The binder covers a surface of the histidine triad nucleotide-binding protein from Bacillota that changes character from one side to the other. One side is greasy, built from the start of the chain, a short helix and nearby loops. The other is polar, with serine, asparagine and histidine side chains exposed. Proteins of this family bind nucleotides through a histidine-rich motif. Everything here, structures and outcomes alike, is computed rather than measured, so real binding remains unknown.

Target sequence: MDCLFCKIVAGEIPSKIVYEDDLILGFQDISPVAPFHTLFITKAHYANINELSHQPEELAALFAAIRKYTLHEGLADDGFRVVSNTGLRAQQSVNHVHIHVIGGRDLQWPPG

Starting binder, a 64-residue minibinder: GAWDSLSAEEREKYLSEFMLFAMLFIESNGTSDPEEMERAFAEYAPSPDVQELFREFLRRYFGQ

A model of the two together, with the target as the first chain:
């Protein structure tokens, strides 16, 4: 099966887009665990944050997009968590780098 | 069932959308339990036909 997130970028799978620029797509997680649960991805396919880290412009763009979104939604003041899962033991389910942005409620520690 | 009645193109579209839901559910909830996934999917108020297709998808790809 082709990459599900690449299909979202291509418009082949519908999504509720909350942010888009030339490099980055932000869309609502369809199985949310918090009042705000959004995924931010690079439009180009990289498997995880380690692979993406070799692309400093795209890495910076990813976090700049998250900053713009969280300021716009009030999450920057309220508080939010970013999560990137890498590999099987972190339960990465899609092999296309994505950052969960989670907020809108009290979040607990430890994370897992 | 309803899954077998779909065209190949329809099956591919539903498979992609349902697999996306399942993968994100597993990542966020730490479980692949079909009953939990079906309950979560139902919260989007899908049509009865789409809910039945999702149940059949779960049986085929996440069943015993």
């Amino acid at each position: 099966m082709d990459c599900l997130f690449c299909k979202i970028v291509a418009g082949e799978i519908p999504s509720k887009i909350v942010y888009e620029d030339d490099l980055i797509l932000g869309f609502q997680d369809i199985s949310p665990v918090a009042p705000f649960h959004t995924l931010f991805i690079t439009k180009a396919h990289y498997a995880n944050i380690n692979e993406l880290s070799h692309q400093p412009e795209e890495l910076a763009a990813l976090f700049a997009a998250i900053r713009k979104y969280t300021l716009h939604e009030g999450l920057a003041d309220d508080g939010f968590r970013v999560v990137s899962n890498t590999g099987l033991r972190a339960q990465q389910s899609v092999n296309h780098v994505h950052i969960h942005v989670i907020g809108g409620r009290d979040l607990q520690w430890p994370p897992g | 069932g309803a899954w077998d009645s779909l065209s190949a193109e329809e099956r591919e579209k539903y498979l992609s959308e349902f697999m996306l839901f399942a993968m994100l559910f597993i990542e966020s909830n730490g479980t692949s339990d079909p009953e939990e996934m079906e309950r979560a999917f139902a919260e989007y108020a899908p049509s009865p036909d789409v809910q039945e297709l999702f149940r059949e998808f779960l049986r085929r790809y996440f069943g015993q």

In the starting model, the binder's first helix does most of the work. Its L15, M19, L20 and L24 cover the target's M1, L4, F5, I8 and I30, while E27 hydrogen-bonds to the target's N85, S93, H98 and H100. From the second helix, only Y44 reaches the target, at I30. Each variant below starts from the parent sequence, meaning the best design so far, and its mutations are kept only if it is predicted to bind better.

The first variant carries L24P. L24 sits in the first helix, against the target's F5, D29, I30 and L39. With L24P in place, the binder appears to underperform the parent sequence in the predictions. The model finds no reliable position for P24. Proline fits poorly inside a helix, which probably costs this greasy contact.

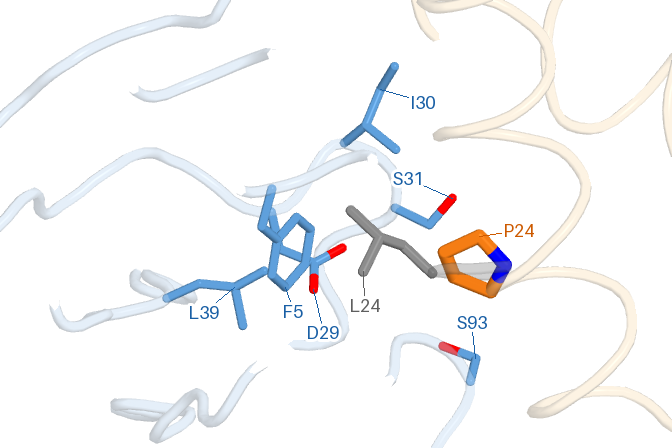
Close-up of L24P near the target's F5, D29, I30 and L39, with the old side chain in gray, the new one in orange and the target's residues in blue. In every panel, a dashed line is a polar contact in that particular model; the discussion ignores those that don't recur across predictions.

The next variant combines N29H and E52R. N29, late in the first helix, only grazes the target's S31 and V33; E52, in the third helix, has no lasting contact. Together, N29H and E52R make predicted binding stronger, and both enter the parent sequence. H29 now hydrogen-bonds to S31, through both its side chain and its backbone, and rests against V33. Next door, the binder's S28 gains a hydrogen bond to the target's D29. R52 still touches nothing, so the contacts point to H29, though neither mutation is tested alone.

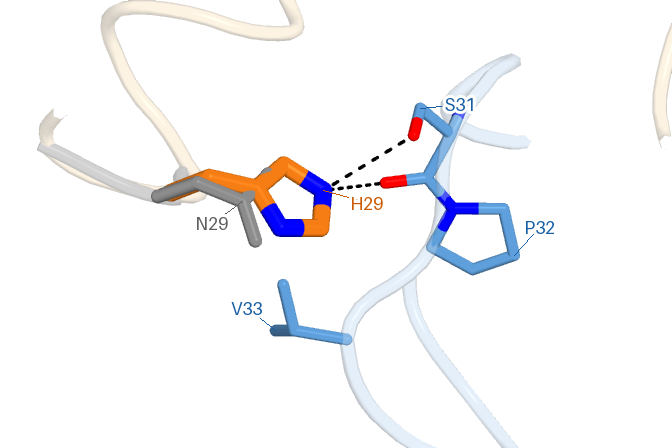
Close-up of N29H beside the target's S31, P32 and V33.

E17D shortens an acidic side chain in the first helix. E17 lies along the target's P14. The predicted effect of E17D on binding is unfavorable. D17 makes only marginal contact with I13 and P14, and Y44 lets go of the target's I30. The charge is unchanged, so the likely problem is reach: aspartate is one carbon shorter.

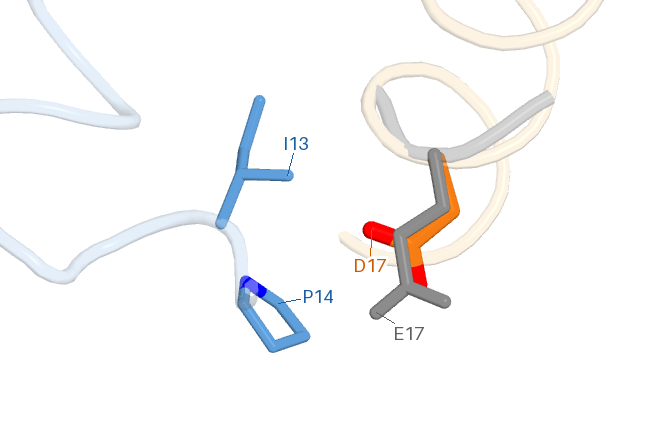
Close-up of E17D beside the target's I13 and P14.

S28N acts next to H29. S28 hydrogen-bonds to the target's D29. Regarding the target, the S28N variant is predicted to be a far better binder than the parent sequence, and it becomes the new parent. N28 keeps the bond to D29 and adds one to the backbone of S31. A few neighboring contacts thin out, including H29's bond to the S31 backbone. Asparagine's longer amide side chain plausibly serves two polar partners where serine serves one.

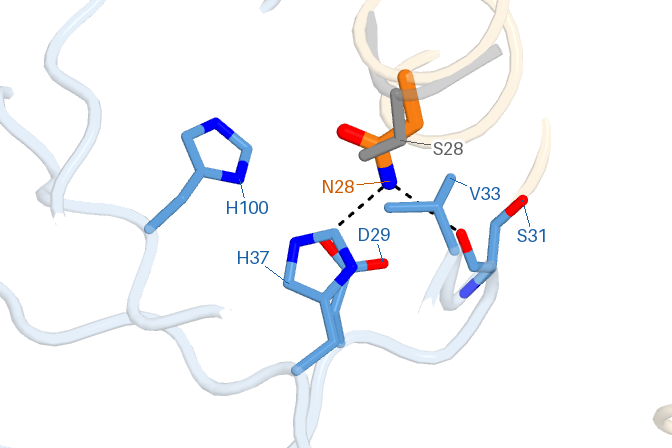
Close-up of S28N among the target's D29, S31, V33, H37 and H100.

F21Y adds a hydroxyl to an aromatic ring. F21 leans on the target's I30 and S31. With F21Y in place, the binder appears to outbind the parent sequence in the predictions, and the mutation is kept. Y21 touches the same two residues, and L24 regains contact with I30. No new hydrogen bond appears, so the contacts only partly explain the gain; a tyrosine may simply suit a site that is part greasy, part polar.

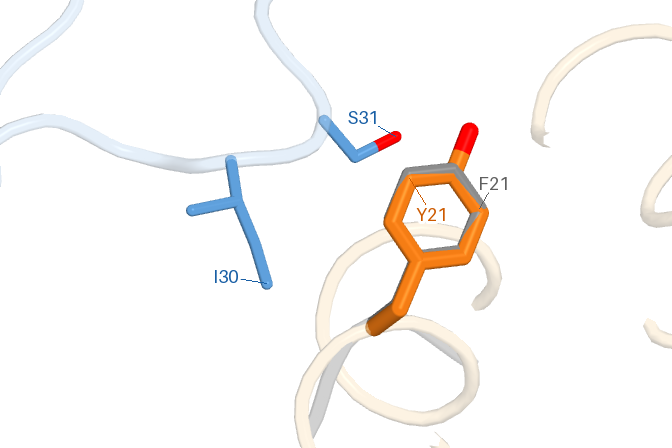
Close-up of F21Y beside the target's I30 and S31.

M23Y and E27S come together. M23 rests on the target's L4 and S93, and its backbone hydrogen-bonds to S93. E27 bonds to N85, S93, H98 and H100 and lies against Q91. The pair makes predicted binding much weaker. Neither new side chain settles into a dependable position. Serine is short and uncharged, so it probably cannot replace glutamate's reach across this polar patch, but the share due to M23Y is unknown.

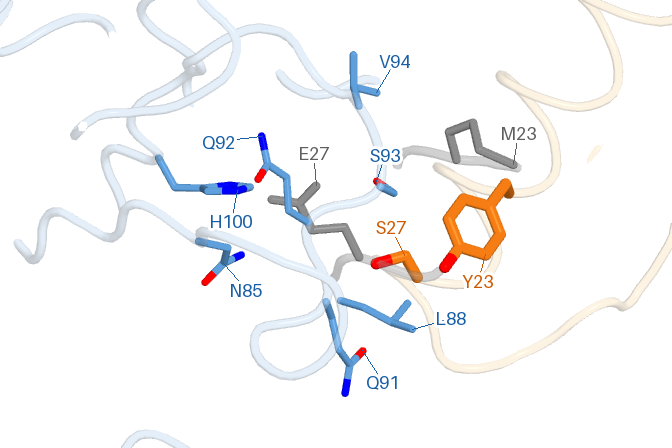
Close-up of M23Y and E27S near the target's N85, Q91, S93, V94 and H100.

E27S returns, now with E17F. E17 covers the target's P14, and E27 has the same polar network as before. The predicted effect of E17F and E27S on binding is strongly unfavorable. F17 shifts to I30, while S27 keeps just one hydrogen bond, to the backbone of Q91. The loss of glutamate's bonds to the serine, asparagine and histidines is the likeliest cause, although E17F may contribute.

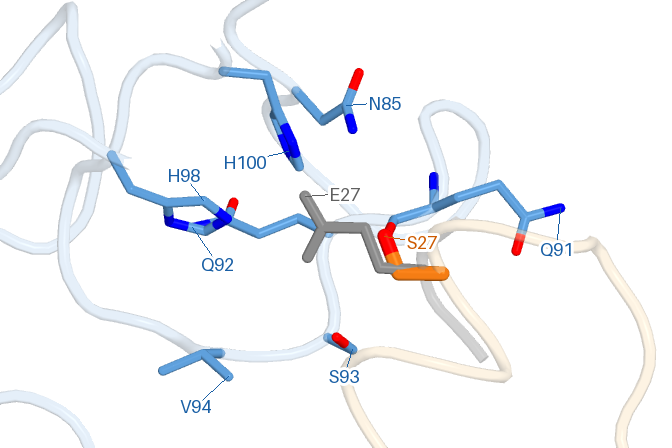
Close-up of E27S near the target's N85, Q91, S93, H98 and H100.

E17W tests a large aromatic at position 17 by itself. E17 again sits against the target's P14. Regarding the target, the E17W variant is predicted to be a worse binder than the parent sequence. W17 loses P14 and only brushes I30, while L24 gives up its own contact with I30. The bulky ring probably does not fit the space that glutamate occupies.

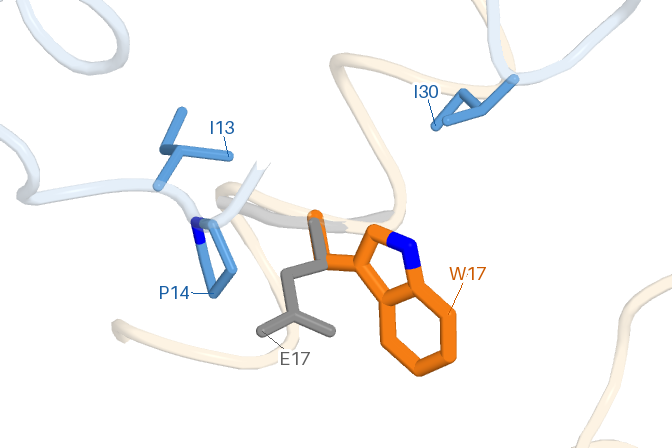
Close-up of E17W near the target's I13, P14 and I30.

F25L changes a residue at the edge of the interface. F25 has only a glancing contact with the target's S31. With F25L in place, the binder appears to underperform the parent sequence in the predictions. L25 touches S31 just as lightly. Around it, M23 gains V94 and H29 gains a bond to the S31 backbone, but Y21 loses S31 and L24 loses F5. These mixed shifts do not clearly explain the result.

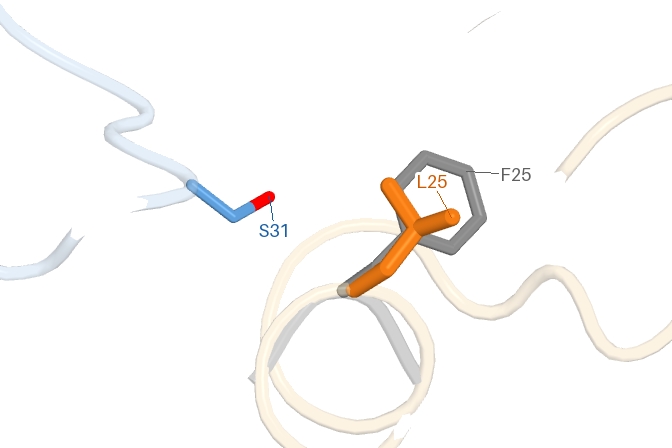
Close-up of F25L beside the target's S31.

E17N and F25W are made together. E17 packs against the target's P14; F25 just reaches S31. The pair makes predicted binding much weaker. N17 has only faint contact with I13, P14 and I30, W25 is no closer to S31 than phenylalanine was, and H29 loses its side-chain bond to S31. Asparagine is shorter than glutamate and uncharged, which may weaken the P14 contact, but the two effects cannot be separated.

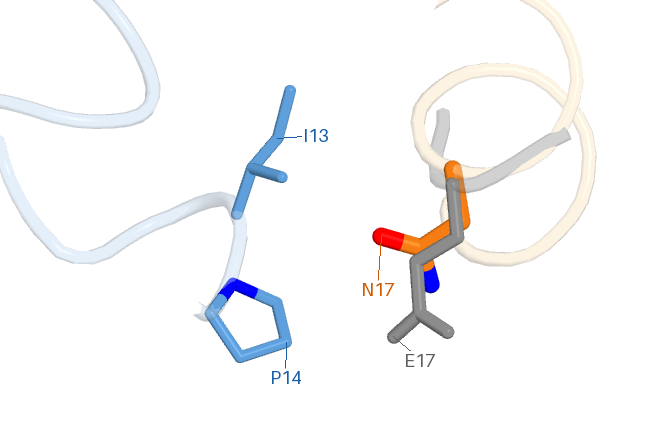
Close-up of E17N beside the target's I13 and P14.

L15M and L20F alter the greasy side of the first helix. L15 covers the target's M1, and L20 nestles among L4, F5, I8 and I30. The predicted effect of L15M and L20F on binding is strongly unfavorable. M15 drifts off the target. F20 gains I13 and F27 but loses L4. More contacts do not help here, perhaps because the larger, rigid ring disturbs a site suited to leucine; L15M may share the blame.

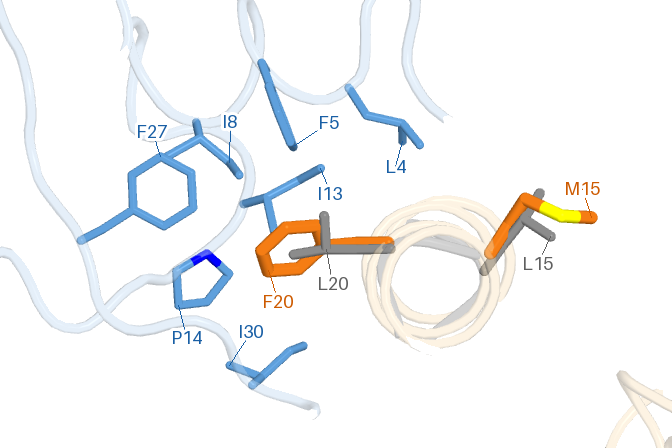
Close-up of L15M and L20F among the target's L4, F5, I8, I13, F27 and I30.

L20W puts a still larger ring at position 20, alone. L20 fills the same greasy site, formed by the target's L4, F5, I8 and I30. Regarding the target, the L20W variant is predicted to be a far worse binder than the parent sequence. W20 spreads over I8, I13, P14, S15, F27 and I30, yet leaves L4 and F5, and E27 loses a hydrogen bond to S93. Excess size is again the likely reason.

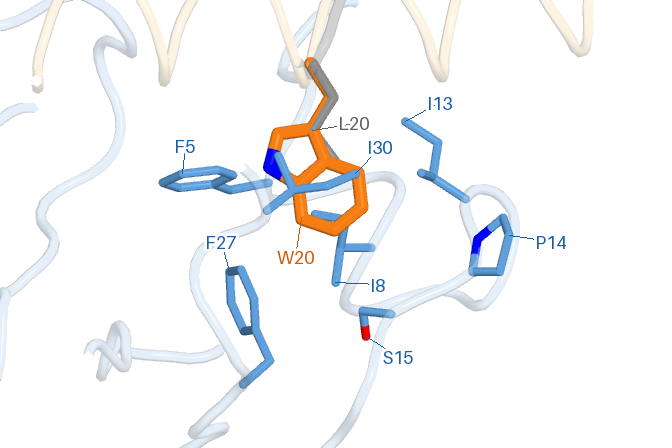
Close-up of L20W among the target's F5, I8, I13, P14, F27 and I30.

E35A is a change away from the interface. E35, in the second helix, has no lasting contact with the target. With E35A in place, the binder appears to match the parent sequence in the predictions, so the parent stays as it is. A35 does not touch the target either, which fits the absence of an effect.

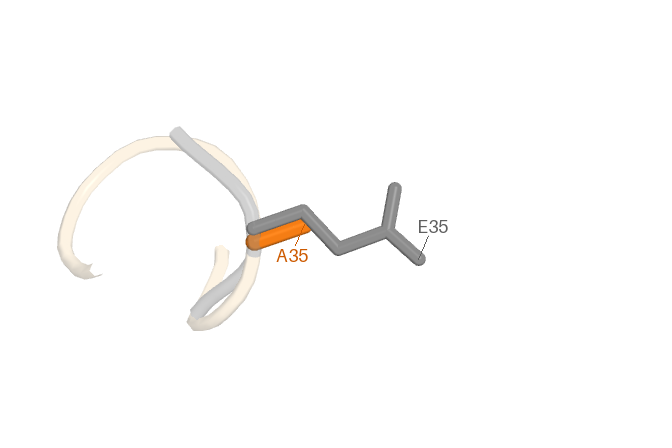
Close-up of E35A, with no target residue near enough to be drawn.

M19I swaps one greasy side chain for another. M19 covers the target's M1 and L4. M19I makes predicted binding much weaker. I19 only skims L4, and nearby L15 loses M1 while L24 loses F5; M23's new contact with V94 does not make up for this. Isoleucine is just as greasy but shorter and branched, so it probably cannot reach as methionine does.

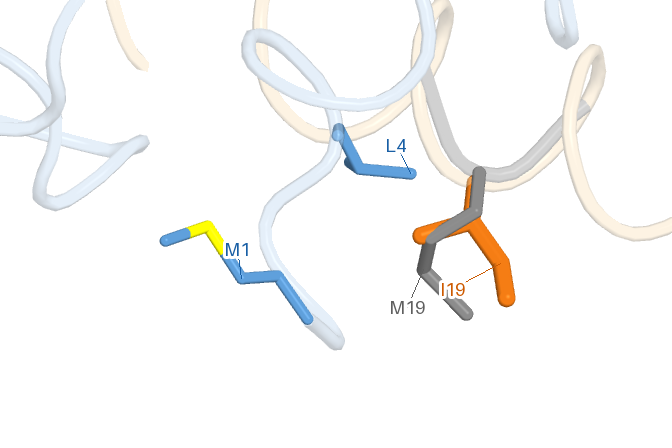
Close-up of M19I beside the target's M1 and L4.

L24Y revisits the center of the greasy side. L24 touches the target's F5, D29, I30 and L39. The predicted effect of L24Y on binding is strongly unfavorable. The model gives Y24 no trustworthy position. Tyrosine is larger than leucine and carries a polar hydroxyl, a probable mismatch for these mostly greasy neighbors.

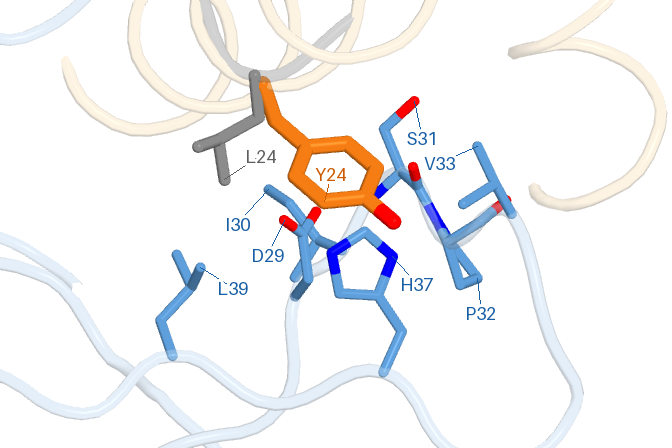
Close-up of L24Y, laid onto the parent's pose, near the target's D29, I30, S31 and L39.

N28Q and H29K change two polar neighbors at once. N28 hydrogen-bonds to the target's D29 and to the backbone of S31; H29 bonds to S31. Regarding the target, the variant with N28Q and H29K is predicted to be a far worse binder than the parent sequence. Neither new residue has a clear placement. Both are longer and more flexible than those they replace, which may make the polar contacts harder to hold.

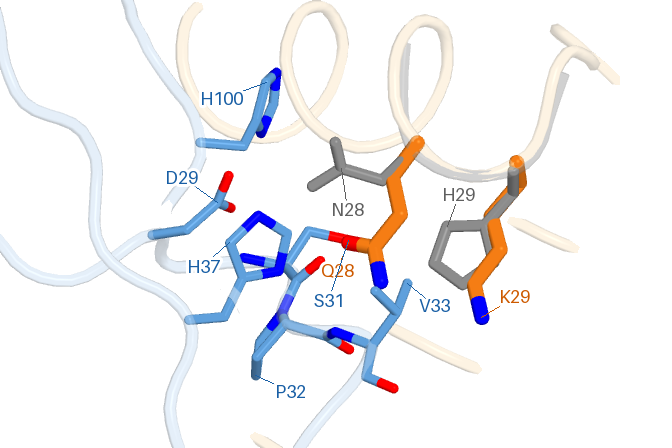
Close-up of N28Q and H29K, laid onto the parent's pose, near the target's D29, S31, V33 and H37.

E27A and H29F remove polar groups at two positions. E27 bonds to the target's N85, S93, H98 and H100, and H29 to S31. With E27A and H29F in place, the binder appears to fall far behind the parent sequence in the predictions. Neither A27 nor F29 is placed with confidence. Neither side chain can form hydrogen bonds, so the polar partners are probably left unsatisfied.

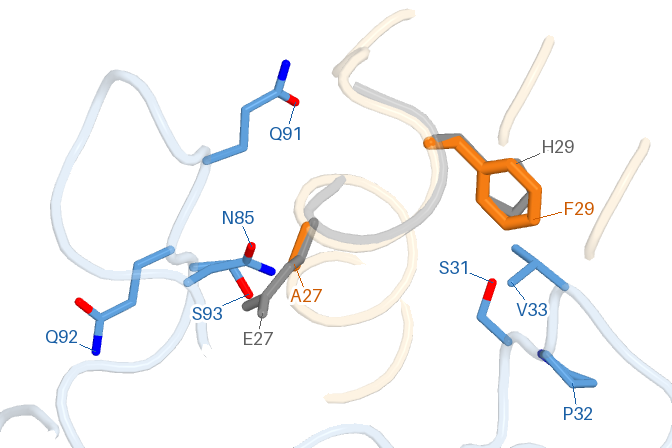
Close-up of E27A and H29F, laid onto the parent's pose, near the target's S31, V33, N85, Q91 and S93.

Y21F and N28R come as a pair. Y21 leans on the target's I30 and S31, and N28 bonds to D29 and the S31 backbone. The pair makes predicted binding much weaker. Both new side chains lack a settled position. Arginine's positive charge might have suited D29, but its length may not fit where asparagine does; Y21F also removes a hydroxyl, so the cause stays shared.

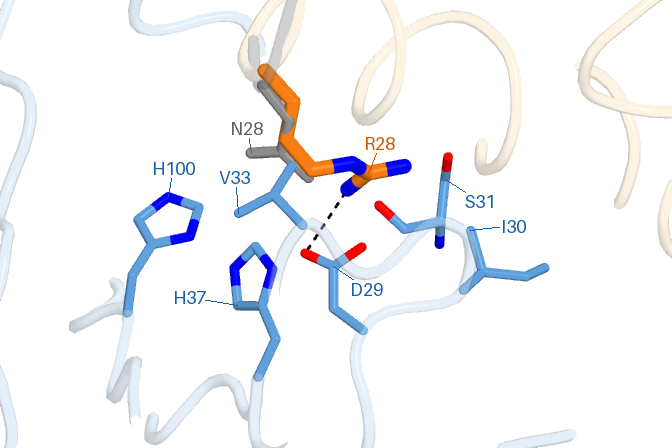
Close-up of N28R near the target's D29, I30, S31, V33 and H37.

The best design overall is therefore the parent sequence carrying F21Y, S28N, N29H and E52R, predicted to bind far better than the starting binder.

Final binder: GAWDSLSAEEREKYLSEFMLYAMLFIENHGTSDPEEMERAFAEYAPSPDVQRLFREFLRRYFGQ

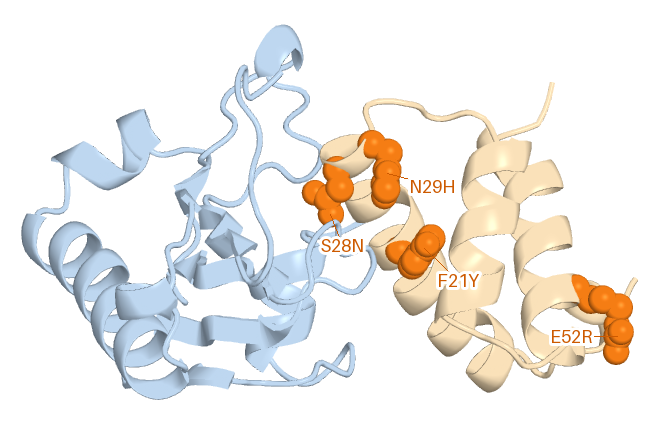
The whole final complex, with the target in pale blue, the binder in pale orange and the side chains that differ from the start as orange spheres.

What this target wants, as far as the predictions go, is one well-fitted helix with a greasy half and a polar half. On the greasy half, they favor leucine at 20 and 24 and methionine at 19, against the target's M1, L4, F5, I8, I30 and L39. Larger rings at 20 and 24, proline at 24 and branched isoleucine at 19 are best avoided. L15 covers M1, but its replacement is tried only alongside L20F. Position 17 favors glutamate against P14: aspartate and tryptophan both do worse alone, and phenylalanine and asparagine do worse in pairs.

On the polar half, glutamate at 27 looks central, facing N85, S93, H98 and H100. Serine and alanine there always accompany large predicted losses, though never alone. Asparagine at 28 is the clearest polar gain, linking D29 and S31, while glutamine and arginine fare badly in pairs. Histidine at 29 and tyrosine at 21 are favored next to S31, with the caveat that H29 arrives together with E52R. Phenylalanine at 25 is worth keeping even though its contact is slight, and M23 is best left alone until it is tested singly. Position 35, away from the target, tolerates alanine. Overall, the predictions favor side chains that match the size and polarity of each spot over those that merely touch more of the surface.